# Fitting an antibody to a Kushneria anti-anti-sigma factor

How does an antibody cover a greasy patch while satisfying the charges around it? This site on the anti-anti-sigma factor from Kushneria mixes hydrophobic side chains with acids, arginines and serines across helices and loops. Burying carbon tends to help, but a polar group stripped of water needs a new partner.

Target sequence: MSKALYSDDVVSLEAREGALYLKGAPGFHNASDLATSGIQWLQGFDGSQVSFNLCGVSRTSSATISVLLEWLRAAQFKKLEVDRITLSDSMRELIEMAELGDVFPAHETSFASAEEA

Starting antibody Fv: VH: QVQLQQSGPRLVRPSQTLSLTCAISGDSITKDYIAWSWIRQSPSRGLEWLGRTFYLLIFFNDYAVSVKSRITVNPDTSRNQFTLQLNSVTPEDTALYYCARILDPSSSSPYFAFKYWGQGTLVTVSS VL: QSALTQPASVSGSPGQSITISCTGTSSDIGGYNSVNWYQQHPDKAPKVLLYEVSKRPSGVSSRFSGSKSGNTASLTISGLQAEDQADYHCSSDDEYDNEVFGGGTKLTVL

Predicted structure:
């Protein structure tokens, strides 16, 4: 059972089985709303583990990395265990170029195409 | 009131680095989700967005594909300013250079336009 | 990656309506609702007229309106006035979250 948290003409954010699923074209113009919507869901989440699935993201934007960082900070503040972070291949290149690999939990982060989500 | 004041040399020789500074008053470079951009204008190409910096927890940069290999935009929080460095310039980099800031974000307007502009700096690249 | 296409010039007489087009692709104008329009008088920085396709900032006349259909955005100026003589630029986000501009349109008021 999924719950829609945010959508606009280019992006959607849904919650499903303890995970956030971001799809479409997140970017600078919708990053604040995406961050806020995910944070609100995390603050109300009753479980102990969460996952973030971004393999459906099609736009390569550093603003999407900032959304993910905000969600990670919110999960850390609520002491939620981050079980898995699944990113698209385009986000791998951004993270490597920005030298942000150490910010993401290494054992929990993987990269997959949208078809494997 | 937000104001952007540009400074930097107006003549640069080919193969050198073009360097411009944009000083910010009436606002902070660390204001969340505010993009600070460089835009240039020439008669042959019109307006051309070069890149931006913005702050959320850390500074992020985005650059136009056409200049990505040569450009750096550096924020400086202690001086409340940001700089443009464009390496290996040619005469085709001759242009009027602007720094610019977007409109304030709001919940009803997630798309941004450039509201605040510096005074412009005409940079000539020639030997 | 894509440049937006605008007519190089348009003209009109006082009191008329004119439309300036801005054409891109599905990777910019067609894919996003991020079209902006700027007015630029000689020796001045551009001034925002419209953002998000059709929204006007405070202080911009309702004579300026905007729309888009598919990959083409339009700026319409109704009740044309002498002070509307200026250059007009469009812009949009693209698929890389970059900003792309059109080549500009010179409006002459006859």
């Amino acid at each position: 059972m999924s719950k829609a948290l945010y959508s606009d003409d280019v992006v959607s954010l849904e919650a499903r089985e303890g995970a956030l699923y971001l799809k479409g074209a997140p970017g600078f113009h919708n990053a604040s709303d995406l961050a806020t919507s995910g944070i609100q869901w995390l603050q109300g989440f009753d479980g102990s583990q969460v996952s973030f699935n971004l393999c459906g993201v099609s736009r390569t934007s550093s603003a999407t990395i900032s959304v993910l960082l905000e969600w990670l900070r919110a999960a850390q503040f609520k002491k939620l265990e981050v079980d898995r972070i699944t990113l698209s291949d385009s986000m791998r290149e951004l993270i490597e170029m920005a030298e942000l690999g150490d910010v993401f939990p290494a054992h929990e982060t993987s990269f997959a195409s949208a078809e494997e989500a | 009131q937000v104001q952007l004041q540009q400074s930097g040399p107006r003549l640069v020789r080919p193969s050198q680095t073009l360097s411009l500074t944009c000083a910010i008053s009436g606002d902070s470079i660390t204001k969340d989700y505010i993009a600070w951009s460089w835009i240039r204008q020439s008669p042959s190409r019109g307006l051309e967005w070069l890149g931006r910096t913005f702050y959320l927890l850390i500074f992020f940069n985005d650059y136009a594909v056409s200049v990505k290999s040569r450009i750096t935009v550096n924020p400086d929080t202690s001086r409340n300013q940001f700089t443009l460095q464009l390496n290996s310039v040619t005469p085709e980099d001759t242009a009027l250079y602007y720094c610019a800031r977007i409109l304030d974000p709001s919940s009803s307007s997630p798309y941004f336009a450039f509201k605040y502009w510096g005074q412009g700096t005409l940079v000539t690249v020639s030997s | 990656q894509s440049a937006l296409t605008q007519p190089a010039s348009v003209s009109g007489s006082p009191g008329q309506s004119i439309t300036i087009s801005c054409t891109g692709t599905s990777s910019d104008i067609g894919g996003y609702n991020s079209v902006n329009w700027y007015q630029q008088h000689p020796d001045k920085a551009p001034k925002v007229l419209l953002y998000e396709v059709s929204k006007r900032p405070s202080g911009v006349s309702s004579r300026f309106s905007g729309s888009k259909s598919g990959n083409t955005a339009s700026l319409t100026i109704s009740g044309l006035q002498a002070e509307d003589q200026a250059d007009y630029h469009c812009s949009s986000d693209d698929e890389y979250d970059n900003e792309v501009f059109g080549g500009g349109t010179k409006l002459t008021v006859l």

All structures and binding outcomes here are computed, not measured. H: and L: mark the antibody's heavy and light chains, unprefixed residues belong to the target, and numbering runs sequentially along each chain. Each round mutates the parent sequence, meaning the best design so far.

## Round 1: H:P110->R + L:Y32->I

Is the antibody predicted to bind worse than the parent sequence after H:P110->R + L:Y32->I?

Result: Yes, it is predicted to bind worse. In the parent, H:P110 in CDR-H3 grazes H29, N30 and D33, while L:Y32 in CDR-L1 rests against V10 and R59. The variant cannot be placed reliably, and neither mutation can be blamed alone.

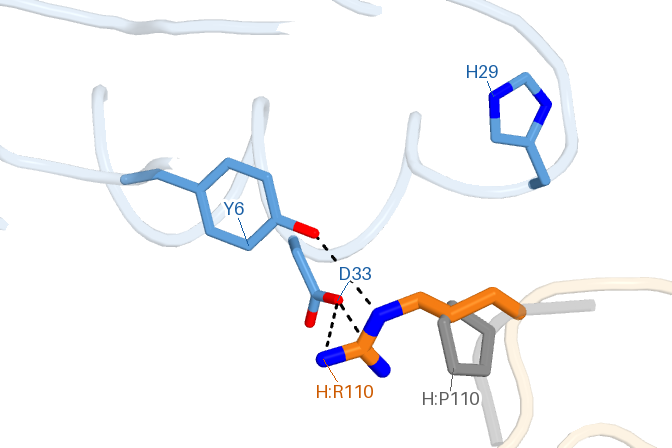
H:P110->R near target Y6, H29 and D33, with the old side chain gray, the new one orange and target residues blue. In every panel, a dashed line is a polar contact in that particular model; only those that persist from model to model count as bonds in the text.

## Round 2: L:Y32->L

With L:Y32->L, does the modelled antibody become less sticky toward the target?

Result: Yes, it is predicted to be less sticky. No dependable pose emerges. Leucine is hydrophobic too, so the contact with V10 and R59 probably benefits from tyrosine's flat ring, reach or hydroxyl.

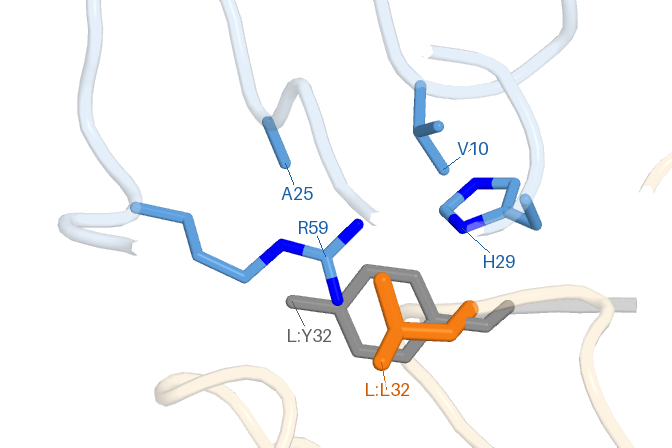
L:Y32->L beside target V10, A25, H29 and R59.

## Round 3: L:N33->A

What is the predicted verdict on L:N33->A: tighter, looser or the same?

Result: Looser, by prediction. L:N33 in CDR-L1 hydrogen-bonds to D9, which alanine's methyl group cannot do. Losing that bond is the likely cause, though the variant's pose is uncertain.

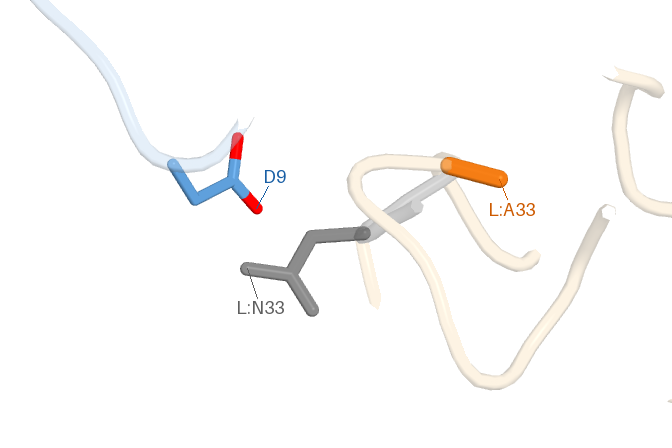
L:N33->A near target D9, with the variant laid onto the parent's pose.

## Round 4: H:S108->G + H:F112->T

Does H:S108->G + H:F112->T cost anything in predicted binding?

Result: No, predicted binding improves greatly, and this becomes the parent sequence. In CDR-H3, H:S108 has no lasting contact, whereas H:G108 hydrogen-bonds to S32 through its backbone. H:T112 gives up the phenylalanine's packing against F28 and H29, and elsewhere the L:D94 backbone gains a bond to R59. A flexible glycine and reduced bulk may let the loop settle better, but their contributions cannot be separated.

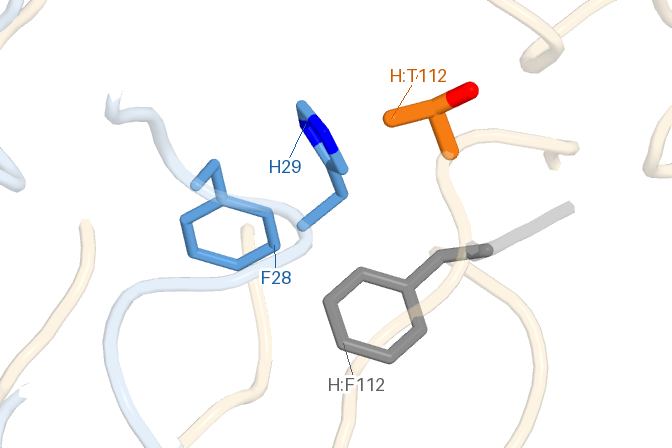
H:F112->T beside target F28 and H29.

## Round 5: H:F54->N + L:D93->S

Should we expect a worse binder than the parent sequence after H:F54->N + L:D93->S?

Result: Yes, computed binding is worse. H:F54 in CDR-H2 touches F28 and A63, but asparagine keeps only F28. In CDR-L3, L:D93 brushes H29 and R59, and serine only R59. Despite new contacts elsewhere, H:A35 and H:I102 both lose F28. Poorer burial of that ring may explain the decline, though this pair alone cannot identify the mutation responsible.

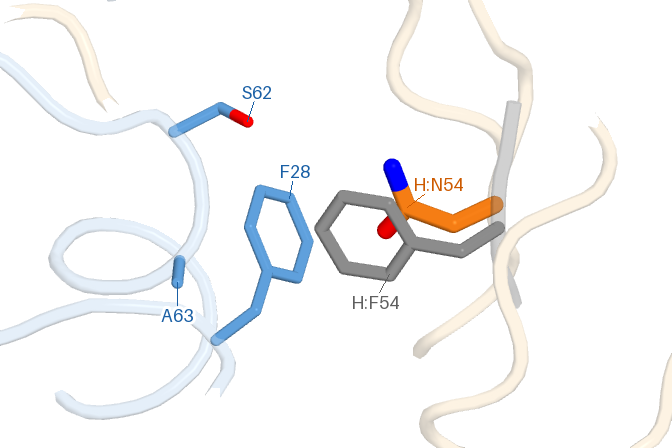
H:F54->N with target F28, S62 and A63.

## Round 6: H:I102->L + L:Y32->E

Does H:I102->L + L:Y32->E make the modelled antibody less sticky?

Result: Yes, far less sticky in the prediction. The parent sets H:I102 of CDR-H3 against F28 and L:Y32 against R59, while the variant has no trustworthy pose. Leucine branches differently, and glutamate offers arginine an opposite charge but no ring to lie against. Either change could be responsible.

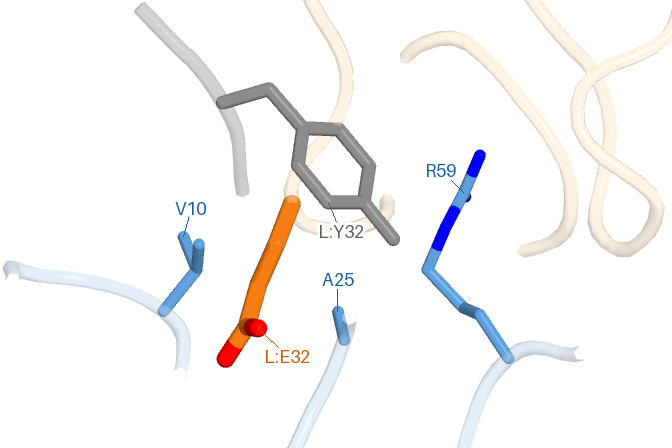
L:Y32->E near target V10, A25 and R59.

## Round 7: H:Y33->K + H:G108->R

Is computed binding tighter, looser or the same with H:Y33->K + H:G108->R?

Result: Much looser, as computed. Both original residues contact S32. In their place, H:K33 in CDR-H1 meets H29 and forms a salt bridge with D33, while H:R108 pairs with D9. The pose shifts, and H:L57 loses L69 and R73 while H:I58 loses L100. The new salt bridges apparently fail to repay the lost packing against the helices.

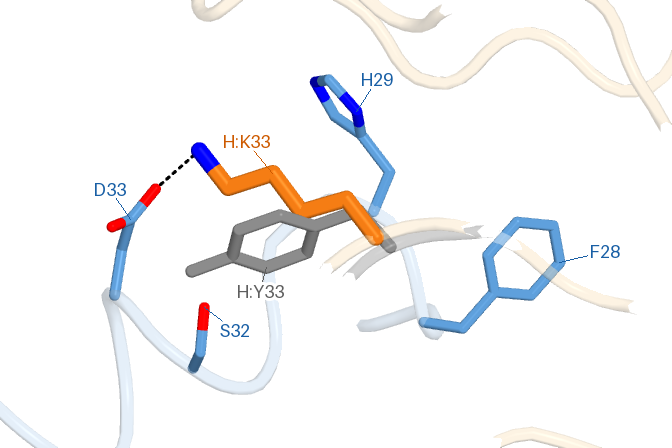
H:Y33->K among target F28, H29, S32 and D33, with the old binder laid onto the new pose.

## Round 8: H:S109->T + L:D93->L

Is there a predicted binding cost to H:S109->T + L:D93->L?

Result: Yes, a large loss is predicted. In the parent, H:S109 in CDR-H3 hydrogen-bonds to D33, and L:D93 lightly touches H29 and R59. Both replacements add nonpolar bulk to polar surroundings, which may fit poorly, but without a reliable pose the cause stays open.

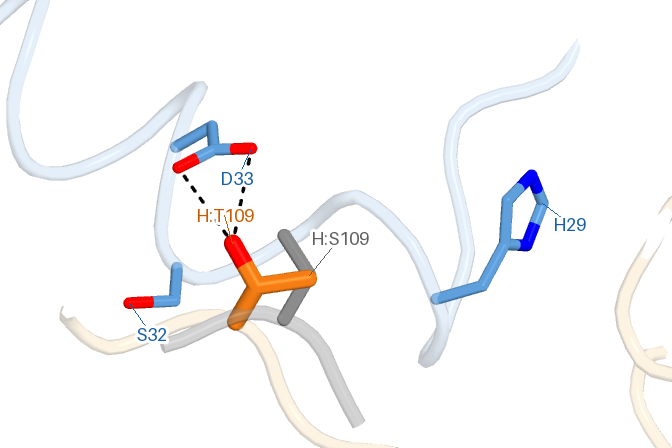
H:S109->T near target H29, S32 and D33.

## Round 9: L:D93->S

Is the antibody predicted to be a worse binder after L:D93->S alone?

Result: No, predicted binding is about the same, and the parent sequence stays. Serine loses the glancing contact with H29 and keeps that with R59. Meanwhile L:Y32 reaches A25, and L:E95 bonds to T60, backbone to backbone. This tolerance points to H:F54->N as the likely liability in round 5.

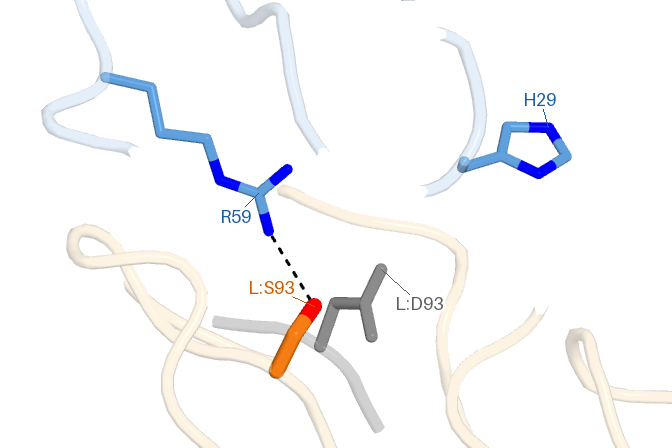
L:D93->S beside target H29 and R59.

## Round 10: L:E95->D

With L:E95->D, is the antibody expected to become less sticky?

Result: No, it is predicted to be stickier, and the mutation joins the parent sequence. L:E95 in CDR-L3 only skims R59 and T60, whereas L:D95 makes a backbone-to-backbone hydrogen bond with T60. The shorter acid may suit the loop's shape better. That bond also appears in round 9 without a gain, so it cannot be the whole explanation.

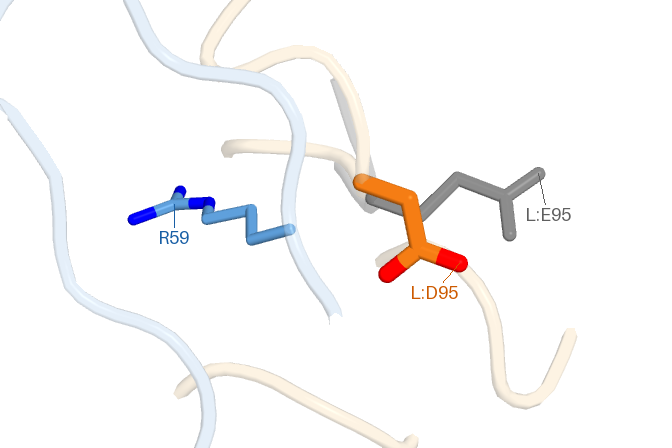
L:E95->D near target R59.

## Round 11: H:L56->R

What is the predicted verdict on H:L56->R: tighter, looser or unchanged?

Result: Tighter, by prediction, and the mutation is carried forward. H:L56 in CDR-H2 lies against S66, while arginine reaches E70 and forms a salt bridge. Hydrogen bonds also appear from H:Y33 to E70 and from H:N61 and H:D62 to S62. These gains seem to outweigh repulsion from nearby R73.

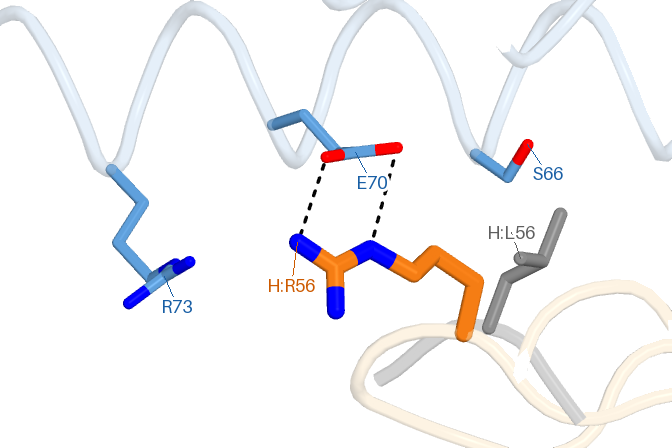
H:L56->R with target S66, E70 and R73.

## Round 12: H:Y111->F

Does H:Y111->F cost any predicted binding?

Result: No, predicted binding holds about level, and the parent sequence stays. Either ring at this CDR-H3 position only grazes F28, suggesting that the hydroxyl contributes little.

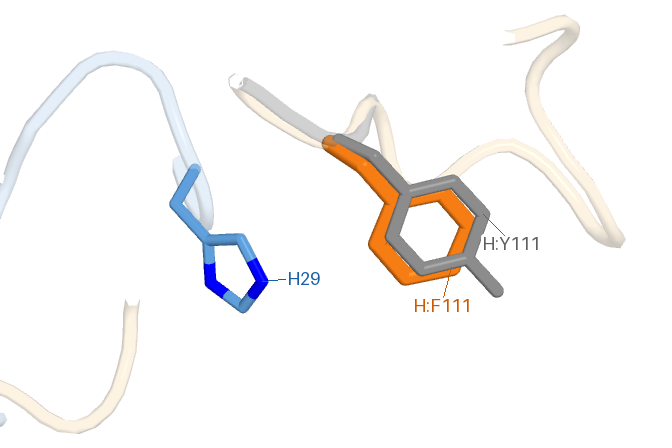
H:Y111->F near target H29.

## Round 13: H:S109->M + L:Y96->R

Is modelled binding worse than the parent's after H:S109->M + L:Y96->R?

Result: No, it is predicted to be about the same, and neither mutation is kept. Methionine trades serine's hydrogen bonds to D33 and the H29 backbone for packing against H29. In CDR-L3, L:R96 has only marginal contact with T60, as tyrosine does. H:Y33 gains a bond to S66, while the bonds to S62 gained in round 11 disappear. These exchanges may roughly cancel.

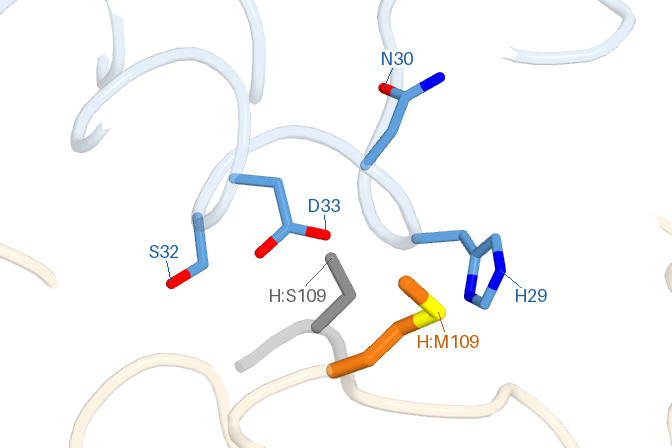
H:S109->M among target H29, N30, S32 and D33.

## Round 14: H:R52->Y + L:Y32->D

Does the modelled antibody become less sticky with H:R52->Y + L:Y32->D?

Result: Yes, it is predicted to be far less sticky. H:Y52 in CDR-H2 retains arginine's contact with F28, but L:D32 replaces packing against V10 and R59 with faint contacts to A25 and R59. H:F54 also loses A63, and H:L57 loses L69. Round 2 makes the missing light-chain tyrosine a suspect, without clearing H:R52->Y.

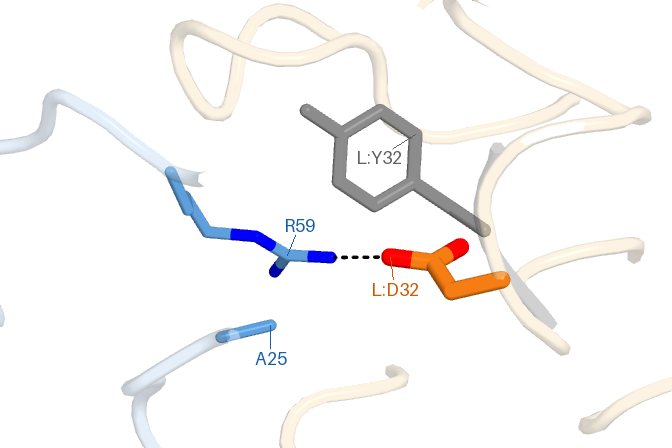
L:Y32->D near target A25 and R59, with the old binder laid onto the new pose.

## What this target wants

The best design comes from round 11 and carries H:L56->R + H:S108->G + H:F112->T + L:E95->D. It is predicted to bind far better than the start, with a confidently modelled interface.

Final sequence: VH: QVQLQQSGPRLVRPSQTLSLTCAISGDSITKDYIAWSWIRQSPSRGLEWLGRTFYRLIFFNDYAVSVKSRITVNPDTSRNQFTLQLNSVTPEDTALYYCARILDPSSGSPYTAFKYWGQGTLVTVSS VL: QSALTQPASVSGSPGQSITISCTGTSSDIGGYNSVNWYQQHPDKAPKVLLYEVSKRPSGVSSRFSGSKSGNTASLTISGLQAEDQADYHCSSDDDYDNEVFGGGTKLTVL

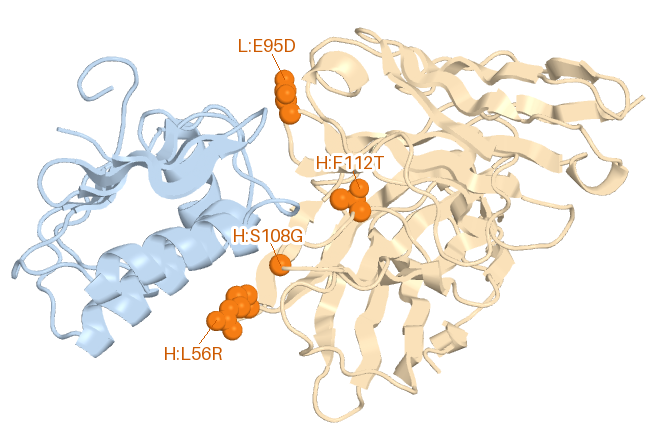
The final complex, with the target pale blue, the binder pale orange and side chains that differ from the start as orange spheres.

The predictions favor a packed core. H:A35, H:R52, H:F54, H:I102 and H:P110 surround F28, with the aromatic H:F54 apparently preferable to asparagine. Hydrophobic H:L57, H:I58 and H:F60 cover the helical patch around I65, L69 and L100, although no round tests them directly.

Around that core, they favor matched partners: tyrosine at L:32 against V10 and R59, asparagine at L:33 for D9, and arginine at H:56 for E70. The untested acids L:D97 and H:D62 engage R59 and S62, respectively. Smaller side chains are favored at some loop positions, namely aspartate at L:95 and glycine at H:108 together with threonine at H:112.

The predictions argue against replacing L:Y32, removing D9's hydrogen-bond partner, or gaining salt bridges at the expense of packing against the helices.